Antibody changes against a Rieske (2Fe-2S) protein from Cytophagales

Target: MIKLFSSEEEATQQVPLGKSVLLRAADANGEEEKICLSHTKDGFFAVQNTCTHAGEDLHKGFINEQNEIVCPLHSYCFNLKTGHATRGNATSLKTYRLEWKNDEATNQKALFIDL

Starting heavy (HC) and light (LC) variable domains, each numbered sequentially: VH: QVQLTESGPGLVAPSQSLSITCTVSGFSLTSYEVHWVRQPPGKGLEWLVVILPDGSTYYNSALKSRLSISKDNSKSQVFLKMNSLQTDDTAMYYCARLGRDDYWGQGTTLTVSS VL: DIELTQSPATLSVTPGDSVSLSCRASQSISNVLHWYQQKSHESPRLLIKYASLSVSGIPSRFSGSGSGTDFTLSINSVETEDFGMYFCQQSFIEPETFGGGTKLEIK

Here is the predicted structure of the unmutated complex.
């Protein structure tokens, strides 16, 4: 797993509650992923940033009251935990597992992503 | 085979606008993003803007009010525009495909002078 | 925006010396930091990607380390062709940013 942020404070500073951001990260082979990281009232969720309908950037959308990411074009909705389309006829988004783990180097809970 | 080539006006007067074209070959603008980076004489690199395959754009925060980027996928061209030029906009301007494999143009010099 | 601070601004060394160049980010950028070399009158050249991954065609004397906010480029046994400018760049979060650069020059 790859460390994204060293603390909850750092993660919230970069991704405020109710916001989504585009992150770029690479797996162990150097293959880059474009990730929509969202901070919801239920915590952080990570999905692919490319909308499966028309390829729009999901981080430019918004998080609705159901904690779904709403695509900026055509208002397709996706469940951030499962990646399933909840409004619109689209294939599911790739999801990424996030974990808060104690980082031995800092002795703080850090946010890790499984790529 | 991947190539990026910048072309621009060379010399421009203060308060005027810059227009620079990046012509790409060996890849599709529908598959790869293109960045603009500038370098004032004797200074460091300054990232300006990116245009993504879907047309989304992200700008340097300090320059956002003066910059725009667009592209024509069918002509394999990316266009950079900067308004209200000042003498400190004098720089080498590069277009580049950054990421897993980096490709840079040779750059084009812009001089902003009376 | 994420600020990258490179130090020192200038390194004066003799060929054969080993050196380390520092890049510090104002916020965590995970491992998404890249190192570039630029010689006079040339476009930048990618040396190291994602803090520590090698780039094809780059001599093995170049290596990178770090994650989070503190990153290092190491050059083991500097050669005469290595003199020039070195920049770090982050692409973790938009807008992307470059460091101010370190000049590696002959002593």
């Amino acid at each position: 797993m790859i460390k994204l942020f060293s603390s909850e404070e750092e993660a919230t500073q970069q991704v405020p509650l109710g916001k989504s951001v585009l992150l770029r990260a690479a797996d162990a082979n150097g293959e880059e992923e474009k990730i929509c990281l969202s901070h919801t009232k239920d915590g952080f969720f990570a999905v692919q940033n490319t909308c499966t309908h028309a390829g729009e950037d999901l981080h430019k959308g918004f998080i609705n009251e159901q904690n779904e990411i709403v695509c900026p074009l055509h208002s397709y909705c996706f469940n951030l935990k499962t990646g399933h389309a909840t409004r619109g006829n689209a294939t599911s988004l790739k999801t990424y597992r996030l974990e808060w783990k104690n980082d031995e180097a800092t002795n703080q809970k850090a946010l890790f992503i499984d790529l | 085979q991947v190539q990026l080539t910048e072309s621009g006006p060379g010399l421009v007067a203060p308060s005027q606008s810059l227009s620079i074209t990046c012509t790409v070959s060996g890849f599709s603008l529908t598959s790869y993003e293109v960045h603009w980076v500038r370098q004032p004489p004797g200074k460091g690199l300054e990232w300006l803007v990116v245009i993504l395959p879907d047309g989304s754009t992200y700008y340097n925060s300090a320059l956002k009010s003066r910059l725009s980027i667009s592209k024509d996928n069918s002509k394999s061209q990316v266009f950079l525009k900067m308004n209200s030029l000042q003498t400190d906009d004098t720089a080498m301007y590069y277009c580049a495909r950054l990421g897993r494999d980096d490709y840079w143009g040779q750059g084009t010099t812009l001089t902003v002078s009376s | 925006d994420i600020e990258l601070t490179q130090s020192p601004a200038t390194l004066s060394v003799t060929p054969g010396d080993s050196v380390s160049l520092s890049c510090r980010a104002s916020q965590s950028i995970s491992n998404v930091l890249h190192w570039y070399q630029q010689k006079s009158h040339e476009s930048p050249r990618l040396l190291i990607k994602y803090a520590s991954l090698s780039v094809s065609g780059i001599p093995s004397r170049f290596s990178g380390s770090g994650s989070g906010t503190d990153f290092t480029l190491s050059i083991n046994s500097v050669e005469t062709e290595d003199f020039g400018m070195y920049f770090c760049q982050q692409s973790f979060i938009e807008p992307e940013t470059f460091g101010g650069g370190t000049k590696l020059e002959i002593k």

However plausible they look, all structures and binding effects here are computed, not measured.

1. If HC Y58F + LC S91A are made, would you expect a stronger or weaker binder? Much weaker, by prediction. HC Tyr58 in CDR-H2 hydrogen-bonds to target Asp57 and rests against His59 and Lys60, while LC Ser91 only grazes target Arg24. Both changes remove a hydroxyl, but the variant yields no reliable complex, so neither can be singled out. The starting design remains the baseline.

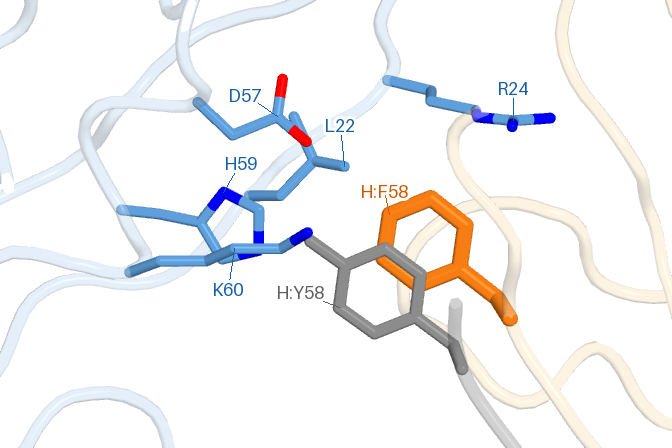
HC Y58F near target Asp57, His59 and Lys60, with the old side chain gray, the new one orange and target residues blue. Dashes in these pictures mark polar contacts in a single prediction; a bond that most other predictions lack is treated as absent in the text.

2. Suppose we introduce HC E33D + HC R100T: what happens to binding? Predicted binding increases greatly. The shorter HC Asp33 in CDR-H1 keeps the salt bridges to target Arg24 and Lys34, although it lies near target Glu32. In CDR-H3, Arg100 hardly reaches the target, whereas Thr100 packs against target Glu31 and hydrogen-bonds to the Glu32 backbone. The compact threonine may fit this strand better, but the credit belongs to the pair. Both enter the baseline.

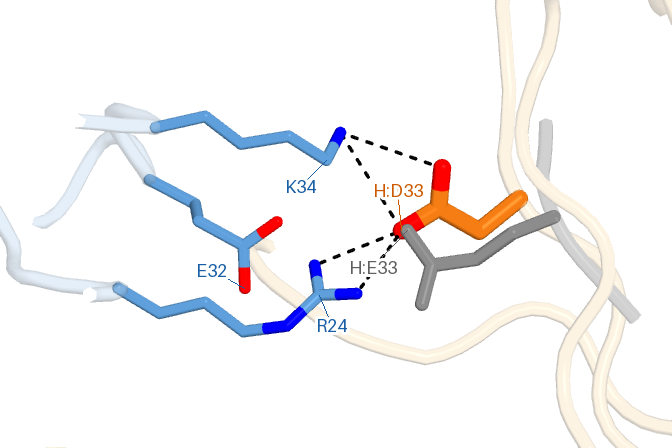
HC E33D with target Arg24, Glu32 and Lys34.

3. Does HC D54E + HC S56A weaken the interaction? No, the modelled interaction is essentially unaffected. HC Asp54 hydrogen-bonds to the target backbone but crowds the like charges of target Glu56 and Asp57; its replacement lies against target Gly55 instead. HC Ala56 gives up serine's hydrogen bonds to target Asp57 and Lys60. Reduced repulsion may offset the lost bonds. The baseline stays.

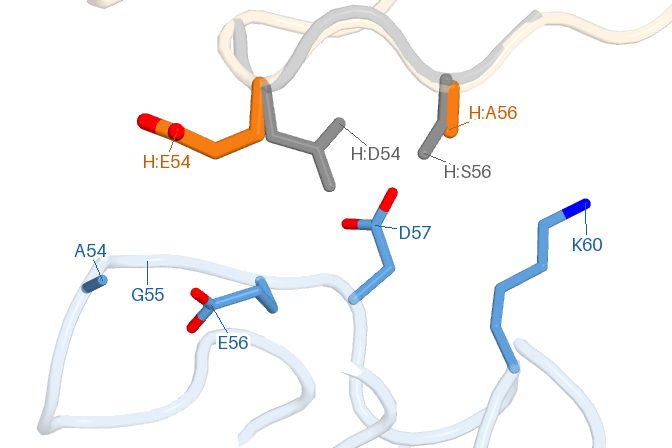
HC D54E + HC S56A beside target Gly55, Glu56, Asp57 and Lys60.

4. With LC S28V, would you call the result stronger or weaker? Far weaker, the prediction says. LC Ser28 in CDR-L1 hydrogen-bonds to Glu10 on a target helix. Valine cannot, and leans on target Lys3 instead. The lost bond may matter, as may the awkwardness of a branched side chain here. We keep serine.

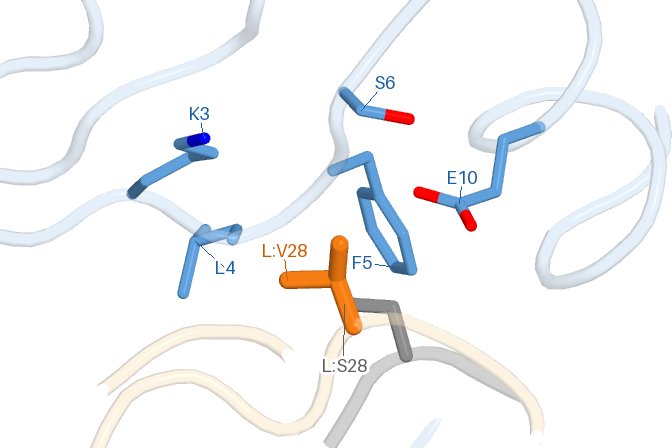
LC S28V with target Lys3, Leu4 and Glu10.

5. Now introduce LC V32R: what becomes of binding? It is expected to fall sharply. LC Val32 packs against target Arg24, and with arginine in its place no dependable binding arrangement emerges. A long positive side chain probably crowds and repels that target residue, which the binder's acidic groups hold in salt bridges. Valine stays.

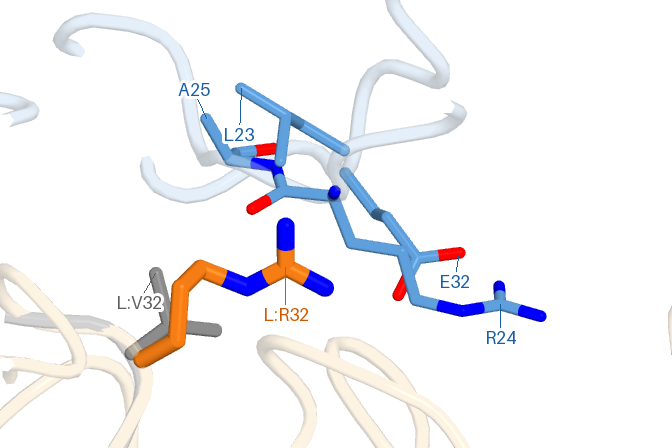
LC V32R overlaid on the baseline's pose, near target Leu23, Arg24 and Glu32.

6. Does HC D33H + HC S56E loosen the interaction? Yes, the prediction is much weaker. Histidine removes the negative charge that pairs with target Arg24 and Lys34. Glutamate puts an acid where HC Ser56 hydrogen-bonds to target Asp57 and Lys60, risking repulsion from the aspartate. Either could hurt, and no convincing complex is available to separate them. Neither is kept.

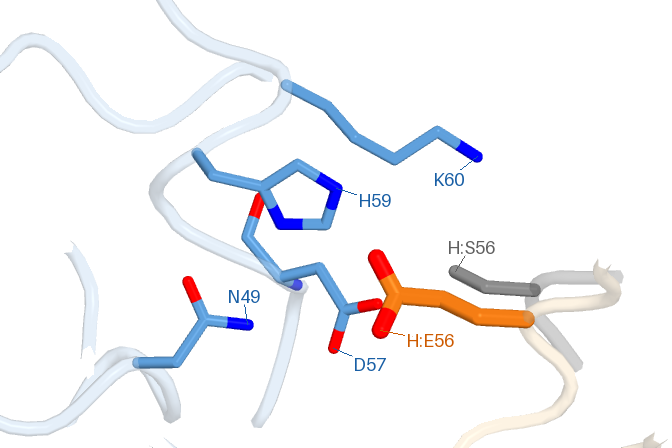
HC S56E overlaid on the baseline's pose, near target Asp57, His59 and Lys60.

7. If we make HC D54N + LC S30N, is the binder stronger or weaker? Its computed binding is far weaker. HC Asn54 should relieve repulsion from target Glu56 and Asp57, while LC Asn30 enlarges a serine that hydrogen-bonds to the target's Lys3 backbone. That close contact is a plausible casualty, but the variant's placement is too uncertain to tell. The baseline holds.

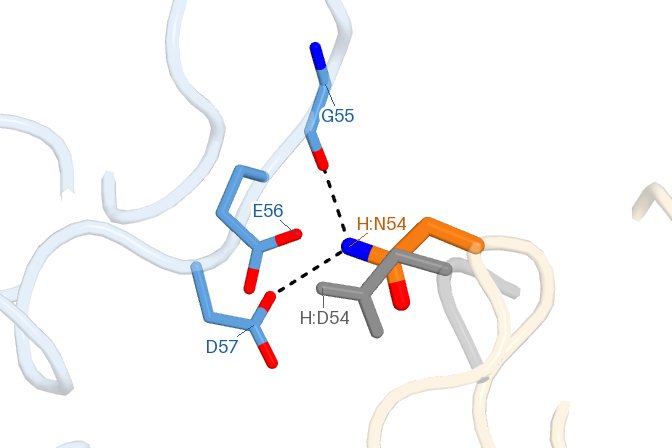
HC D54N beside target Gly55, Glu56 and Asp57.

8. What happens to binding when we introduce LC N31I? The predicted drop is large. LC Asn31 only brushes target Ile2, so a hydrophobic replacement might seem a natural partner, yet the model cannot place the variant with confidence. The contacts do not explain this result. Asparagine is retained.

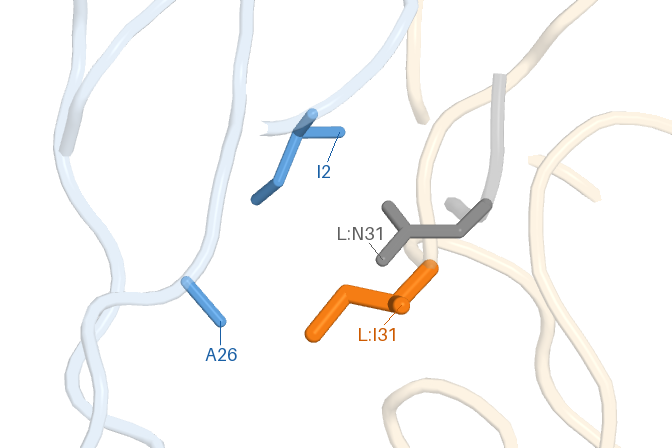
LC N31I with target Ile2 and Ala26.

9. Does LC S28I weaken the interaction? Yes, greatly, in the model. Isoleucine touches target Lys3 and Ser6 but forfeits the hydrogen bond from LC Ser28 to target Glu10. Taken with valine, this suggests that hydrophobic side chains branching close to the backbone suit the position poorly, even when they find new contacts. Serine stays.

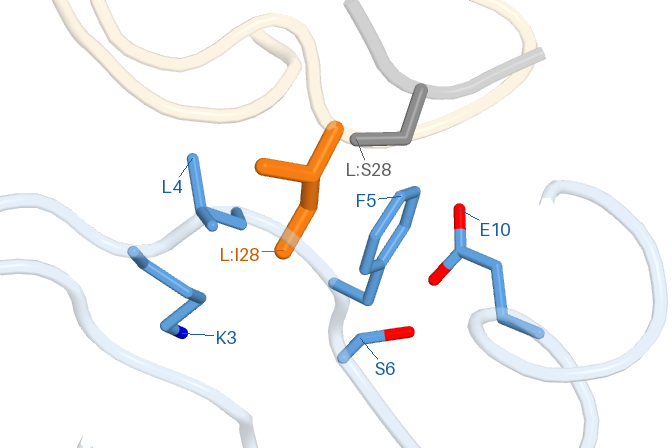
LC S28I among target Lys3, Ser6 and Glu10.

10. Would you expect HC D54P to give a stronger or weaker binder? Stronger, as predicted. Proline barely reaches the target's Gly55 to Asp57 loop, giving up aspartate's packing and backbone hydrogen bond, and HC Ser56 also loses its bond to target Lys60. Why might less contact help? The likely gain is removing a negative charge from beside target Glu56 and Asp57, and proline may also steady CDR-H2. This becomes the baseline.

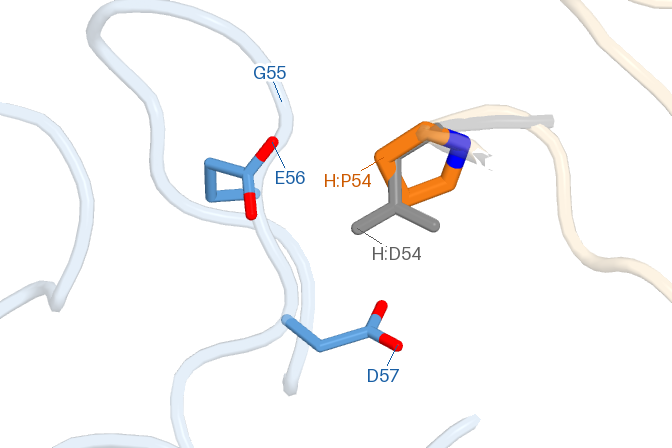
HC D54P next to target Gly55, Glu56 and Asp57.

11. Suppose we add HC S56N + LC L53F: where does binding go? Steeply down, by computation. HC Asn56 keeps serine's hydrogen bond to target Asp57 and adds one to the Gly55 backbone, while HC Tyr58 switches its bond from target His59 to Asp57. LC Leu53 skims target Gly30, and phenylalanine finds no lasting contact. These shifts offer no clear cause for so large a loss. Both changes are dropped.

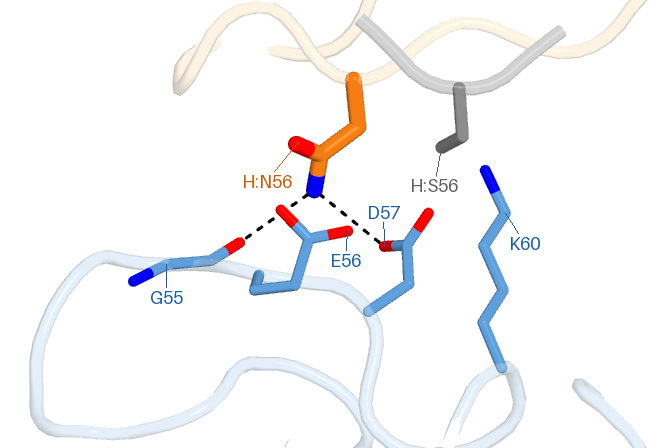
HC S56N with target Gly55, Asp57 and Lys60.

12. Does HC P54S + HC Y58F weaken the interaction? No, the predicted interaction is about the same. HC Ser54 hydrogen-bonds to target Asp57 without bringing back a negative charge. HC Phe58 loses tyrosine's bond to target His59, but its ring packs against both His59 and Leu22. The hydroxyl therefore seems dispensable in this setting, though the serine may be compensating. The baseline is unchanged.

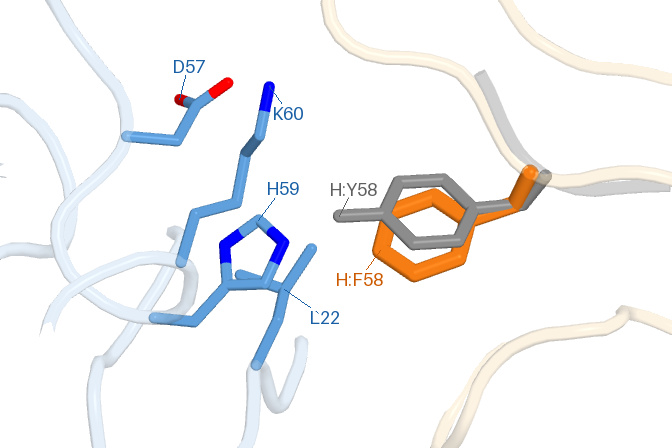
HC Y58F with target Leu22, Asp57 and His59.

13. With HC P54R + LC Y50W, would you call the binder stronger or weaker? Weaker, according to the model. HC Arg54 reaches target Gly55 and the backbone of target Ala54, but forms no salt bridge with the nearby acids. In CDR-L2, Trp50 keeps tyrosine's packing on target Ala25 and Ala26, extends to Gly30 and Glu32, and hydrogen-bonds to the Gly30 backbone. The extra bulk may carry a cost, though the contacts do not reveal it. We keep neither.

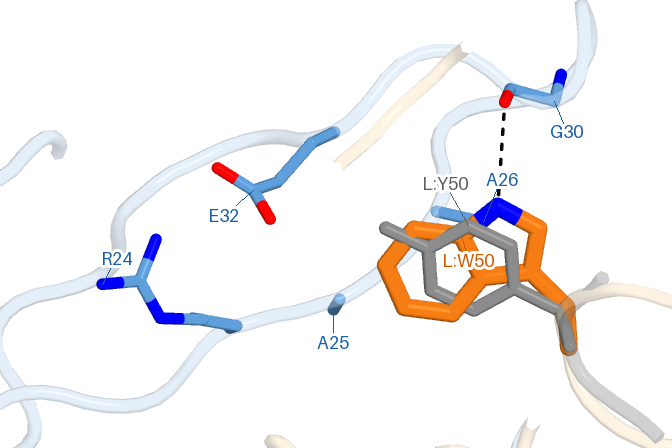
LC Y50W against target Ala25, Ala26, Gly30 and Glu32.

14. What does introducing LC S30E do to binding? Predicted binding decreases heavily. Glutamate might seem attractive near target Lys3, but LC Ser30 bonds to that residue's backbone, not its charged tip. Glutamate is longer and cannot donate a hydrogen bond as serine can, and no trustworthy complex results. This also adds suspicion to LC S30N in design 7. Serine remains.

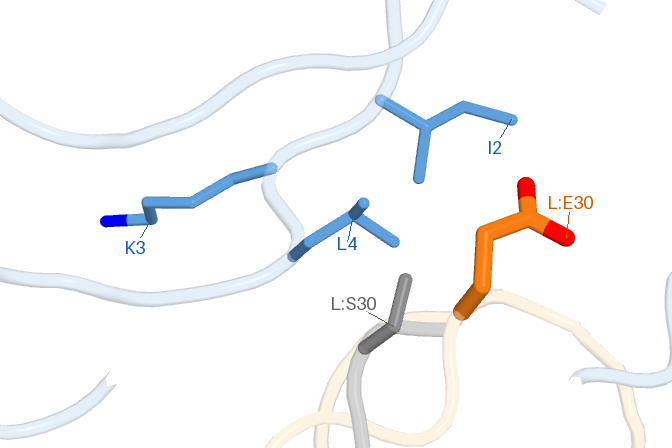
LC S30E with target Ile2, Lys3 and Leu4.

15. Does LC S28P + LC I93F weaken the interaction? No, modelled binding hardly moves. In this baseline LC Ser28 only grazes target Leu4 and Glu10, so proline has no hydrogen bond to lose, and it packs against Glu10. In CDR-L3, Phe93 extends isoleucine's contact with target Leu23 to Phe5 and Gln14. The pair appears to fit but brings no net gain, so the baseline stands.

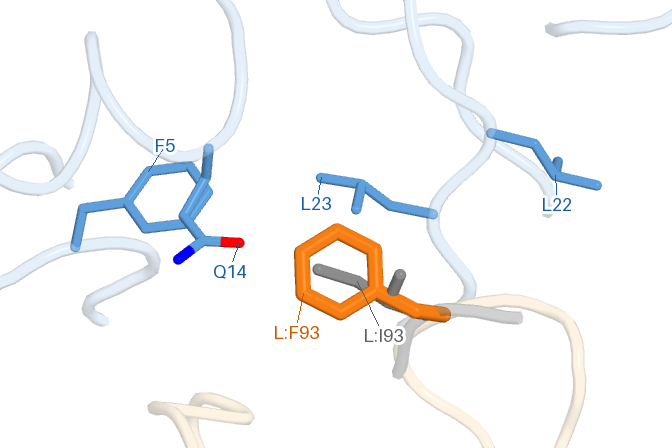
LC I93F with target Phe5, Gln14 and Leu23.

16. If HC T100R + LC S91R are made, is the result stronger or weaker? The prediction is weaker. HC Arg100 gains a salt bridge to target Glu31 but loses threonine's hydrogen bond to the Glu32 backbone. LC Arg91, like serine, scarcely touches target Arg24, yet brings positive charge near it. The result fits a preference for threonine at HC 100 without isolating it. Neither change is adopted.

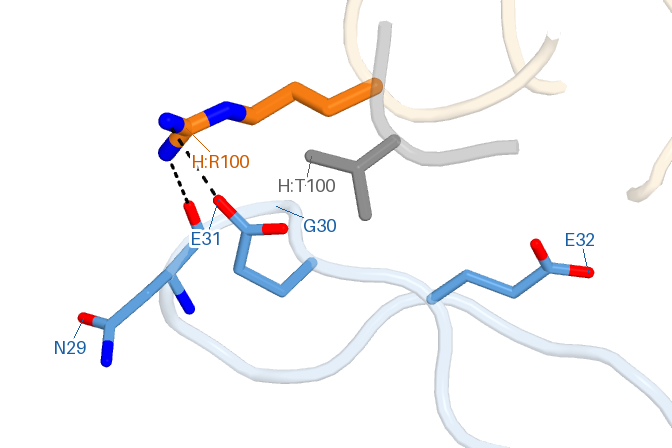
HC T100R near target Gly30, Glu31 and Glu32.

The best overall is design 10, which carries HC E33D + HC D54P + HC R100T and is predicted to bind far better than the start, with a confidently modelled interface.

Final sequence: VH: QVQLTESGPGLVAPSQSLSITCTVSGFSLTSYDVHWVRQPPGKGLEWLVVILPPGSTYYNSALKSRLSISKDNSKSQVFLKMNSLQTDDTAMYYCARLGTDDYWGQGTTLTVSS VL: DIELTQSPATLSVTPGDSVSLSCRASQSISNVLHWYQQKSHESPRLLIKYASLSVSGIPSRFSGSGSGTDFTLSINSVETEDFGMYFCQQSFIEPETFGGGTKLEIK

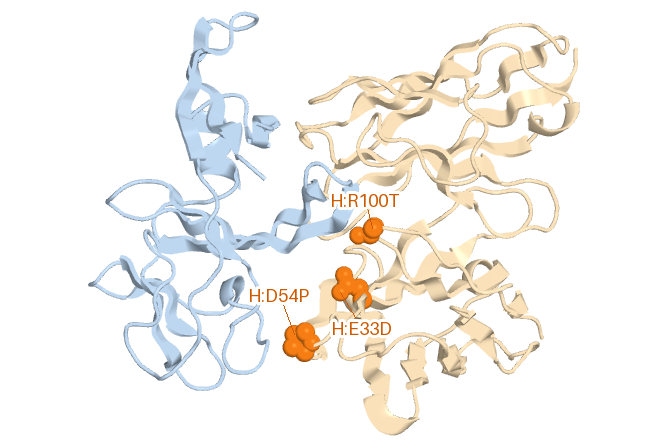
The whole final complex, with the target pale blue, the binder pale orange and the side chains that differ from the start as orange spheres.

What does this target want from a binder? The predictions favor acids around target Arg24: HC Asp33, which also pairs with target Lys34, and LC Glu94 and Glu96. Hydrophobic side chains complete the core, with LC Val32 against target Arg24, HC Leu52 against Lys34 and LC Tyr50 over Ala25 and Ala26. LC Phe92 and Ile93 cover the patch formed by target Leu4, Phe5 and Leu23, and an aromatic ring at HC 58 meets target Leu22 and His59.

The predictions also favor small hydroxyl-bearing residues at close polar contacts: LC Ser30 at the target's Lys3 backbone, HC Thr100 at its Glu32 backbone and HC Ser56 at its Asp57. Facing the target's acidic loop, HC 54 does best with a compact, neutral proline or, apparently, serine. The changes to avoid are valine or isoleucine at LC 28, glutamate at LC 30, isoleucine at LC 31 and arginine at LC 32. Elsewhere, extra contacts alone are no reason to expect tighter binding.